A binder to this site on the bacterial transcription regulator PadR N-terminal domain-containing protein faced a mixed surface. Small aliphatic and hydroxyl-bearing side chains on the strands lay among acidic and basic ones, beside a helix rich in charges. The problem was to cover the nonpolar parts without burying polar groups unpaired.

Target sequence: MAREQFQTLTEPMYYILLSLMEECCGVDIMEKVETISAGRVKVGPGTLYAMLSKFEENHIIVKTAEIGRRKSYVITDLGKEMVEKEYKRLRIMAEDGERYFRKKI

Starting antibody Fv: VH: QVQLVQSGAEVKKPGASVKVSCKAFGYTFTSYFMHWVRQAPGQGLEWVGWIVPKSGYTRYAQKFQGRVTMTRDTSISTAYMELSRLRSDDTAVYYCARYASSSSTSYLAYWGQGTMVTVSS VL: DIQMTQSPSSVSASVGDRVTIACQASQSIYNFLNWYQQRPGKAPQLLIYKASTLQSGVPSRFSGSGSGTDFTLTINSLQPEDFATYYCQQYLSPSFTFGGGTKLEIK

Backbone model:
């Protein structure tokens, strides 16, 4: 029941969790998201910290440091399972679409 | 080879403190959380808390909040658990334990040999 | 905290028997459940993680099943070395609580 809101991941959620495969702090998460997505996904601080709070509440990430205002996180096994499931879902969808959109060359 | 070697048995009086050490071998100490688990004689296992060795960040079970302090010394790959204001019901074997994966947070594959702490008047 | 309830608290069985141990969580923990074996005088040893995945080196006579709130450890064809206490543990969230344990006594 509580996990239903995270059965699929929005694009920002997906890249935030990818960024947390290794321990990372807030500012670095924003930079990683932009880098991993090749600039397609940009997440502002307010949106980021709201998502991090929700991920922590749902045991998707854990806090690993807090030095002053700087908080660091890492993905949990639950979080990894969610990202892997989404990755597989997206690959299947991309494969299904390929035969409709691939040019014959 | 992963190995966790703990300090020796301790006998303490009520009201005292005890500090148990756990030295890690065979892996990068700062890459994994260190957990502490205790077991009173003839009873089950009880999670006490964890420390993140890289940052020193800790999380404790509510029951131990205010009485337990977990620390580490990364230069000697050693974790510590200190329990204060000891009571007779703190008599237990105290284990350190490490989980299997650096990216995982709780299934404990590697355990120390245990440290018996006896609290008696 | 998530409460973990194990049953039975003890069981007696003969070598060759099939034994089933139950563990129930107070709320859904999905499949984030471990099983540990503890022999007398020894530290616990991980048997199963993620409800059903055997740890490396664990004999195939051990199996785990379940998800959500209800979980089962099964030992097929009991061996003398299986005399031990078995614990479940949830690892969804701190405080990573354990079940009360099940002592397996071999007749």
């Amino acid at each position: 029941m509580a996990r239903e809101q995270f059965q699929t991941l929005t694009e920002p959620m997906y890249y935030i969790l990818l960024s947390l495969m290794e321990e990372c702090c807030g500012v670095d998460i924003m930079e990683k998201v932009e880098t991993i997505s090749a600039g397609r996904v940009k997440v502002g601080p307010g949106t980021l910290y709201a998502m991090l709070s929700k991920f922590e509440e749902n045991h998707i990430i854990v806090k690993t440091a807090e030095i002053g205002r700087r908080k660091s996180y890492v993905i949990t096994d639950l979080g990894k399972e969610m990202v892997e499931k989404e990755y597989k879902r997206l690959r299947i969808m991309a494969e299904d679409g390929e035969r409709y959109f691939r040019k014959k060359i | 080879q992963v190995q966790l070697v703990q300090s020796g048995a301790e006998v303490k009086k009520p009201g005292a403190s005890v500090k148990v050490s756990c030295k890690a071998f065979g892996y990068t100490f700062t890459s994994y959380f260190m957990h502490w688990v205790r077991q009173a004689p003839g009873q089950g296992l009880e999670w006490v808390g964890w420390i993140v060795p890289k940052s020193g960040y800790t999380r404790y079970a509510q029951k131990f909040q205010g009485r337990v302090t977990m620390t580490r010394d990364t230069s000697i790959s050693t974790a510590y658990m200190e329990l204060s204001r000891l009571r007779s019901d703190d008599t237990a074997v105290y284990y350190c334990a490490r989980y299997a994966s650096s990216s995982s947070t709780s299934y404990l594959a590697y355990w120390g040999q245990g440290t018996m702490v006896t609290v008696s008047s | 905290d998530i409460q973990m309830t194990q049953s039975p608290s003890s069981v007696s069985a003969s070598v060759g028997d099939r034994v089933t141990i139950a563990c129930q969580a107070s709320q859904s923990i999905y499949n984030f459940l471990n099983w540990y074996q503890q022999r007398p005088g020894k530290a616990p040893q991980l048997l199963i993680y993620k409800a059903s995945t055997l740890q490396s080196g664990v004999p195939s006579r051990f199996s785990g099943s379940g998800s959500g709130t209800d979980f089962t450890l099964t030992i097929n064809s009991l061996q003398p070395e299986d005399f031990a206490t078995y614990y479940c543990q949830q690892y969804l969230s701190p405080s990573f609580t354990f079940g009360g344990g099940t002592k397996l006594e071999i007749k």

All structures were computed, and every effect on binding described here came from a computational score of the interface, not from an experiment. Numbering is sequential along each chain, and antibody residues are marked heavy or light.

In the starting design, the first parent, heavy Phe33, Trp50, Val52, Ser55 and Tyr57 covered the target strand from Val62 to Ala65. CDR-H3 hydrogen-bonded to target Asp77 and Lys80, while the light chain met target Arg3, His59, Asp77 and Leu78.

Heavy Ser104→Pro + light Tyr91→Gly ranked far better and became the parent. Heavy position 104, in CDR-H3, exchanged a hydrogen bond to target Asp77 for nonpolar contact with target Val62 and Val74. Light position 91, in CDR-L3, lost a glancing contact with target Asp77. Elsewhere, heavy Ser101 and Ser102 gained hydrogen bonds to target Asp77 and Lys80, heavy Tyr57 reached target Glu66, and light Tyr30 left target Arg3. Proline plausibly suited the valines and stiffened the loop, but neither mutation was tested alone.

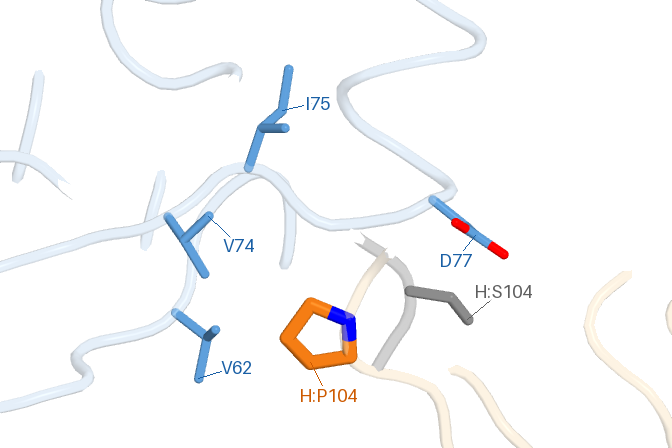
Heavy Ser104→Pro, with the old side chain in gray, the new one in orange, and target Val62, Val74, Ile75 and Asp77 in blue. Each close-up shows one of several predicted models, with close polar atoms joined by dashes; a bond that most other predictions lack is treated as absent in the text.

With heavy Ser102→Arg, predicted affinity rose, and the mutation was carried forward. The CDR-H3 serine had hydrogen-bonded to target Lys80, whereas the arginine found no lasting partner. Heavy Phe33, Ser101 and Ser103 also lost their respective contacts with target Val62, Asp77 and Lys80. These losses did not explain the gain.

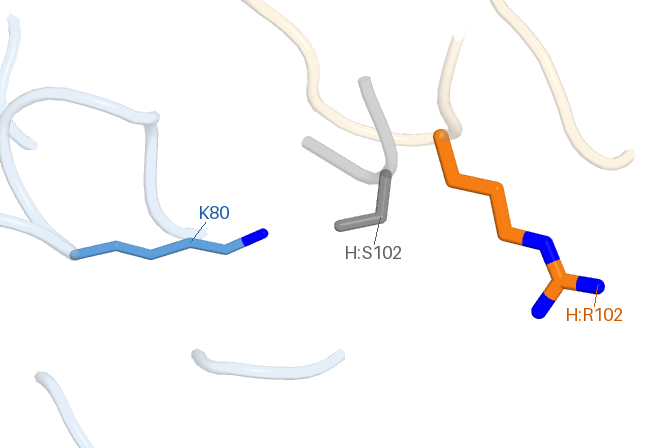
Heavy Ser102→Arg beside target Lys80.

Light Ser28→Thr was predicted to be harmless, with no benefit, and the parent stayed. Neither side chain at this CDR-L1 position engaged the target consistently.

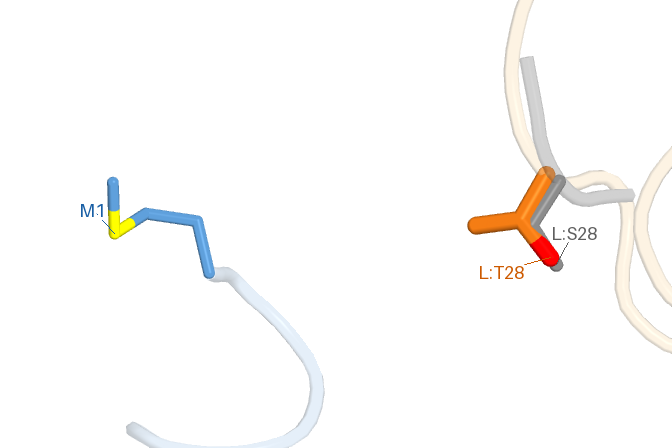
Light Ser28→Thr, shown with target Met1.

Heavy Tyr57→Asp came out far behind in the prediction. The CDR-H2 tyrosine had lain along target Lys63, Thr64, Ala65 and Glu66, and the variant could not be placed reliably on the target. A short carboxylate probably could not replace the ring's broad surface, and it may have been repelled by target Glu66.

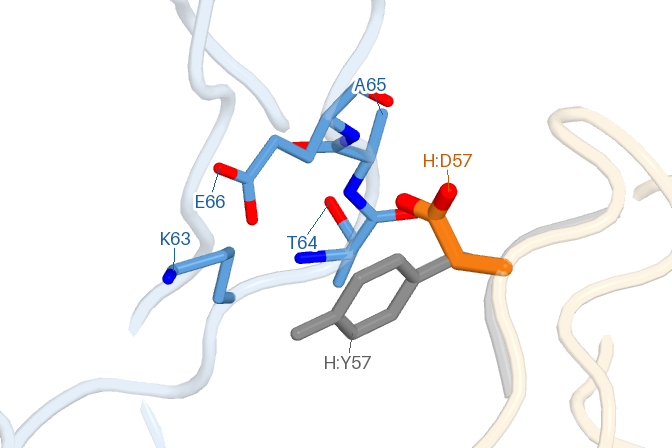
Heavy Tyr57→Asp laid onto the parent's pose, with target Lys63, Thr64, Ala65 and Glu66.

Light Tyr30→Phe ranked level with the parent and was not kept. Both rings rested against target Leu78, suggesting that the hydroxyl at this CDR-L1 position contributed little.

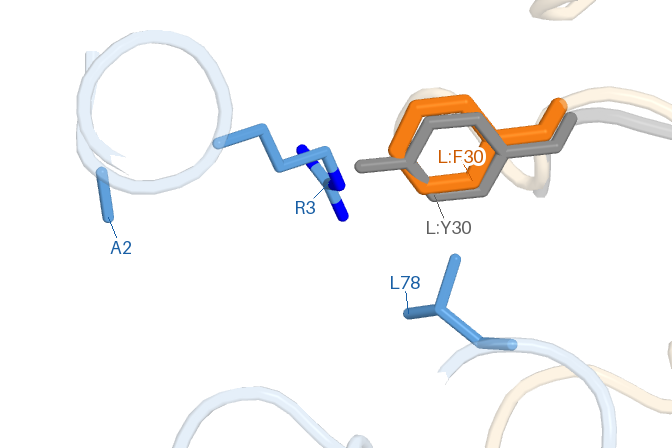
Light Tyr30→Phe with target Ala2, Arg3 and Leu78.

Heavy Phe33→His was predicted to be severely damaging. In CDR-H1, phenylalanine had pressed against target Thr64, which histidine only grazed. The smaller, more polar ring presumably filled this space poorly.

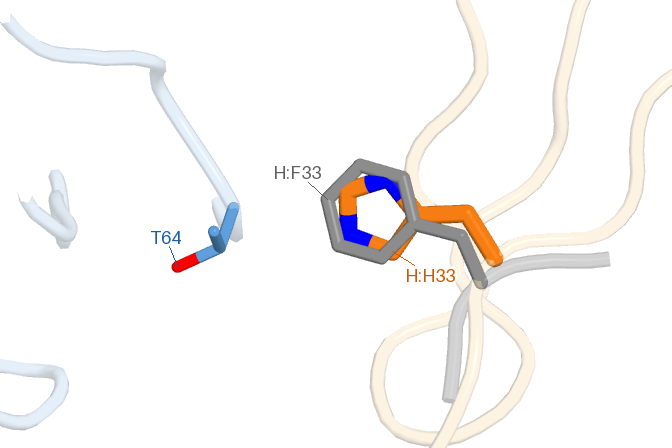
Heavy Phe33→His next to target Thr64.

Light Ser93→Ala left predicted affinity about the same, so the parent was retained. Either CDR-L3 residue merely brushed target His59, and the serine hydroxyl appeared dispensable.

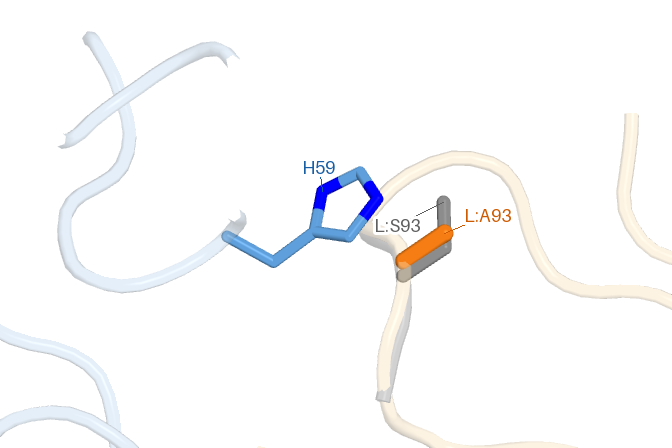
Light Ser93→Ala next to target His59.

For heavy Tyr57→Glu + heavy Thr105→Tyr, predicted affinity fell steeply. In the parent, heavy Tyr57 covered the target strand, while heavy Thr105 in CDR-H3 sat against target Thr76 and hydrogen-bonded to the backbone of target Asp77. The variant's binding geometry was too uncertain to assign new contacts. The loss echoed that of aspartate at heavy position 57, although the bulky tyrosine in CDR-H3 could also have contributed.

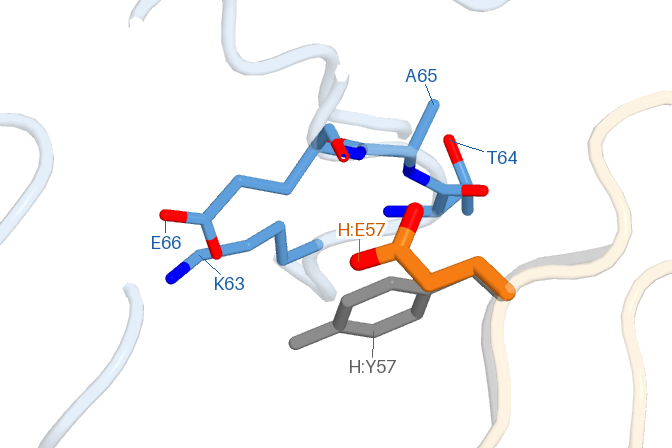
Heavy Tyr57→Glu superimposed on the parent's pose, with target Lys63 through Glu66.

Heavy Tyr99→Leu + light Pro94→Ser came out ahead in the prediction, and both entered the parent. Heavy position 99 in CDR-H3 had no persistent target contact before or after. In CDR-L3, proline had lain against target His59 and Val62, while serine only skimmed the valine. Heavy Phe33 meanwhile regained contact with target Val62. The loops may have settled differently, but direct contacts did not account well for the gain, and neither mutation could be credited separately.

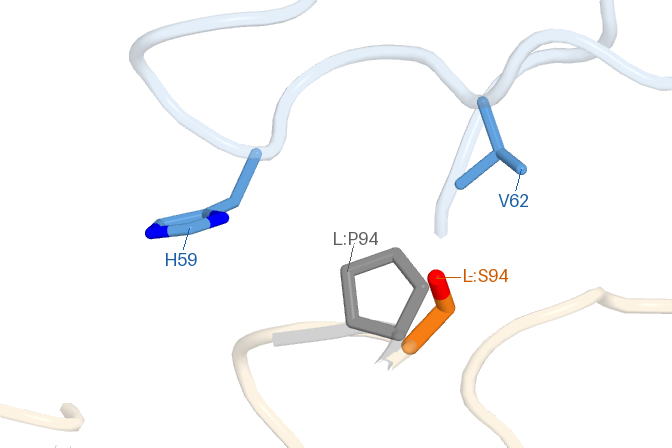
Light Pro94→Ser with target His59 and Val62.

Heavy Thr105→Phe + light Tyr30→Arg ranked worse. The phenylalanine contacted target Val62 and Thr76 but lacked threonine's hydrogen bond to the target Asp77 backbone, and heavy Phe33 lost target Val62. The arginine stayed against target Leu78 and formed a salt bridge with target Glu81, while light Lys50 gained one with target Asp77. The new ion pairs apparently did not make up for what was lost.

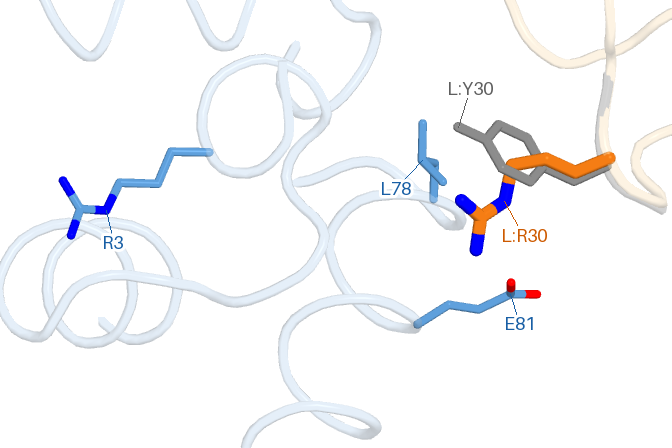
Light Tyr30→Arg with target Arg3, Leu78 and Glu81.

Heavy Phe33→Thr was predicted to be very harmful. The parent's ring had spanned target Val62 and Thr64, and no dependable arrangement of the complex emerged with threonine. As with histidine, a smaller and more polar side chain seemed unable to supply that nonpolar cover.

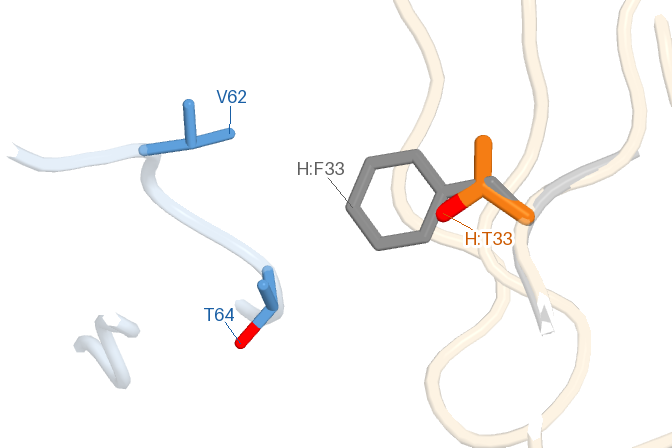
Heavy Phe33→Thr placed on the parent's pose, with target Val62 and Thr64.

With heavy Lys54→Tyr + heavy Tyr57→Asn, both in CDR-H2, predicted affinity fell. Heavy position 54 traded a salt bridge with target Glu23 for packing against it and hydrogen bonds to target Glu23 and Thr64. The asparagine hydrogen-bonded to the backbone of target Lys63 and still met target Thr64 and Ala65, but no longer reached Glu66. The missing charge pair, the missing ring at heavy position 57, or both could have outweighed the new hydrogen bonds.

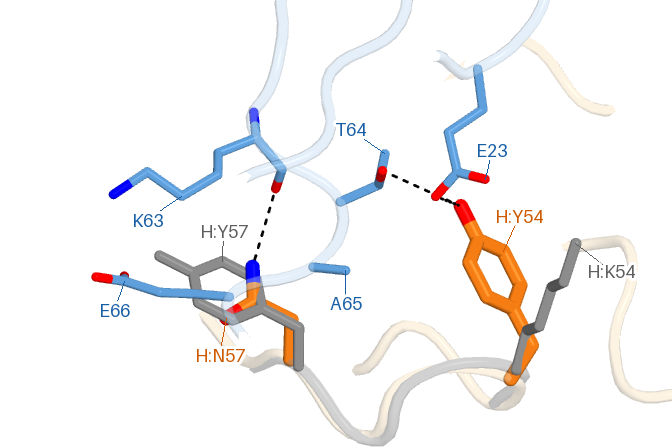
Heavy Lys54→Tyr + heavy Tyr57→Asn with target Glu23 and Lys63 through Glu66.

Light Tyr30→Arg on its own was predicted to be tolerated, without gain, and was not adopted. It again kept contact with target Leu78 and paired with target Glu81. Surface salt bridges often yield little, because both charges must shed water to form them. This result pointed to heavy Thr105→Phe as the likely liability in the earlier pairing.

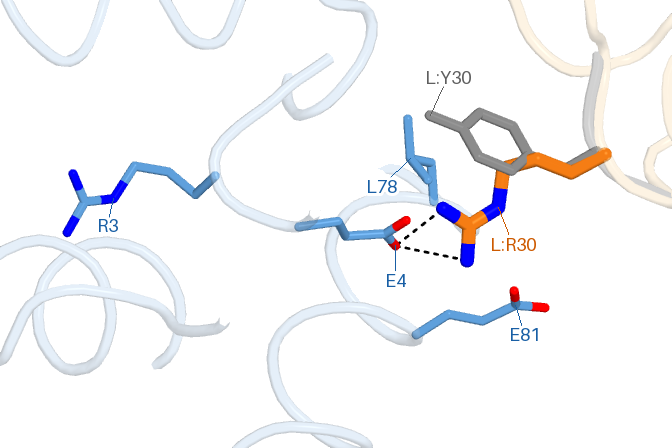
Light Tyr30→Arg with target Arg3, Glu4, Leu78 and Glu81.

Heavy Ser55→Thr + light Tyr30→Lys came out about even in the prediction, leaving the parent in place. The CDR-H2 threonine preserved serine's hydrogen bond to the target Thr64 backbone and its contact with target Ala65. The lysine still leaned on target Leu78. Light Phe32 and Lys50 lost their packing and salt bridge, respectively, with target Glu81, at no evident net cost.

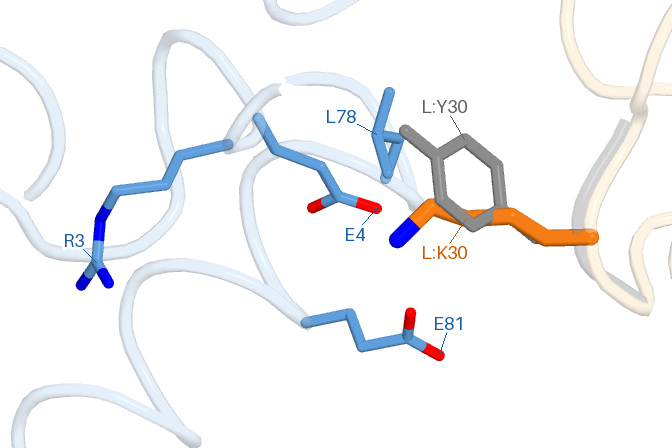
Light Tyr30→Lys with target Arg3, Glu4, Leu78 and Glu81.

Heavy Phe33→Trp + light Ser94→Gly ranked far worse. Tryptophan still covered target Val62 and Thr64, but heavy Trp50 and Val52 lost their contacts with those same residues. The glycine gave up serine's faint touch on target Val62. The larger ring may have crowded its neighbours off the strand, though a more flexible CDR-L3 could also have been responsible.

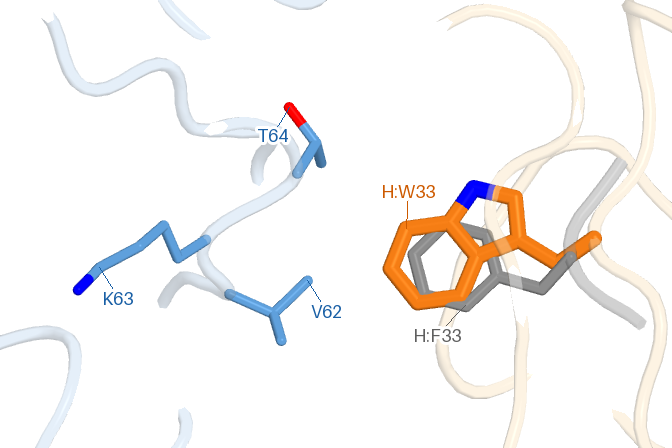
Heavy Phe33→Trp with target Val62, Lys63 and Thr64.

Heavy Tyr57→Phe + light Tyr30→Phe was predicted to be neutral and was not carried forward. The heavy-chain ring still ran along target Lys63 through Glu66, and the light-chain ring still met target Leu78. At heavy position 57, the aromatic surface therefore seemed to matter more than the hydroxyl.

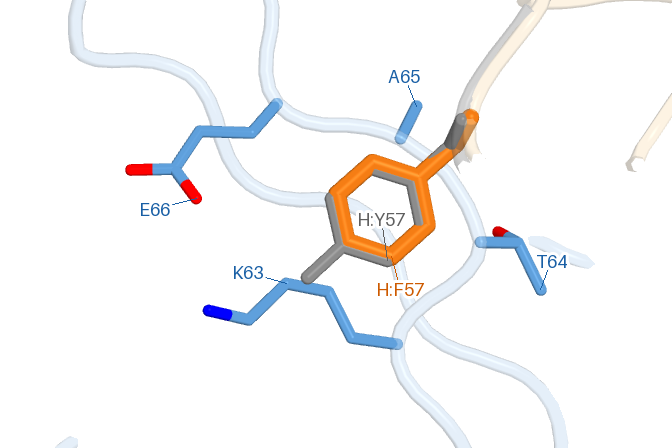
Heavy Tyr57→Phe with target Lys63, Thr64, Ala65 and Glu66.

The best design overall carried heavy Tyr99→Leu + heavy Ser102→Arg + heavy Ser104→Pro + light Tyr91→Gly + light Pro94→Ser. It ranked far better than the start, and its interface was predicted with confidence.

Final sequence: VH: QVQLVQSGAEVKKPGASVKVSCKAFGYTFTSYFMHWVRQAPGQGLEWVGWIVPKSGYTRYAQKFQGRVTMTRDTSISTAYMELSRLRSDDTAVYYCARLASRSPTSYLAYWGQGTMVTVSS VL: DIQMTQSPSSVSASVGDRVTIACQASQSIYNFLNWYQQRPGKAPQLLIYKASTLQSGVPSRFSGSGSGTDFTLTINSLQPEDFATYYCQQGLSSSFTFGGGTKLEIK

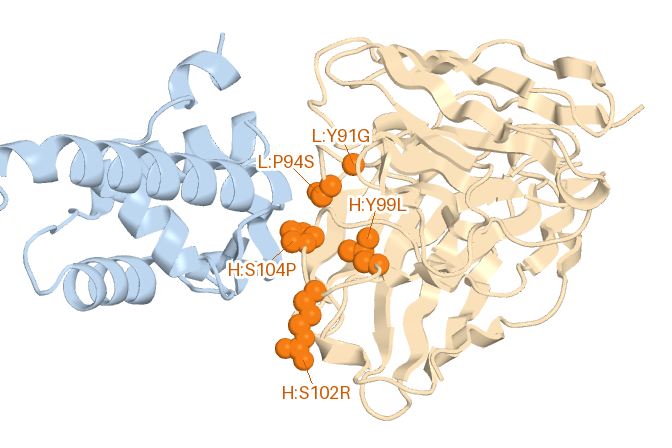
The whole final complex, with the target in pale blue, the binder in pale orange, and side chains that differ from the start as orange spheres.

Taken together, the predictions favored close-fitting nonpolar cover on the target strand from Val62 to Glu66. That meant phenylalanine at heavy position 33 and tyrosine or phenylalanine at heavy 57, alongside heavy Trp50 and Val52. Heavy Pro104 extended this cover across target Val74 to Thr76, though its benefit was seen only together with light Gly91. Small hydroxyl-bearing residues suited the target's backbone, with serine or threonine at heavy 55 and threonine at heavy 105. Heavy Arg102 and the pair of heavy Leu99 and light Ser94 were also favored, for reasons the contacts left unclear.

Around this core, heavy Lys54, heavy Arg59 and light Lys50 paired with target Glu23, Glu56 and Glu81, although a further salt bridge to target Glu81 brought no predicted gain. Light position 30 accepted aromatic or long basic side chains against target Leu78, and light 28 and 93 tolerated conservative changes. The predictions argued most clearly against smaller polar residues at heavy 33 and aspartate at heavy 57. On the weaker evidence of paired mutations, they also disfavored tryptophan at heavy 33, glutamate or asparagine at heavy 57, and bulky aromatics in place of heavy Thr105.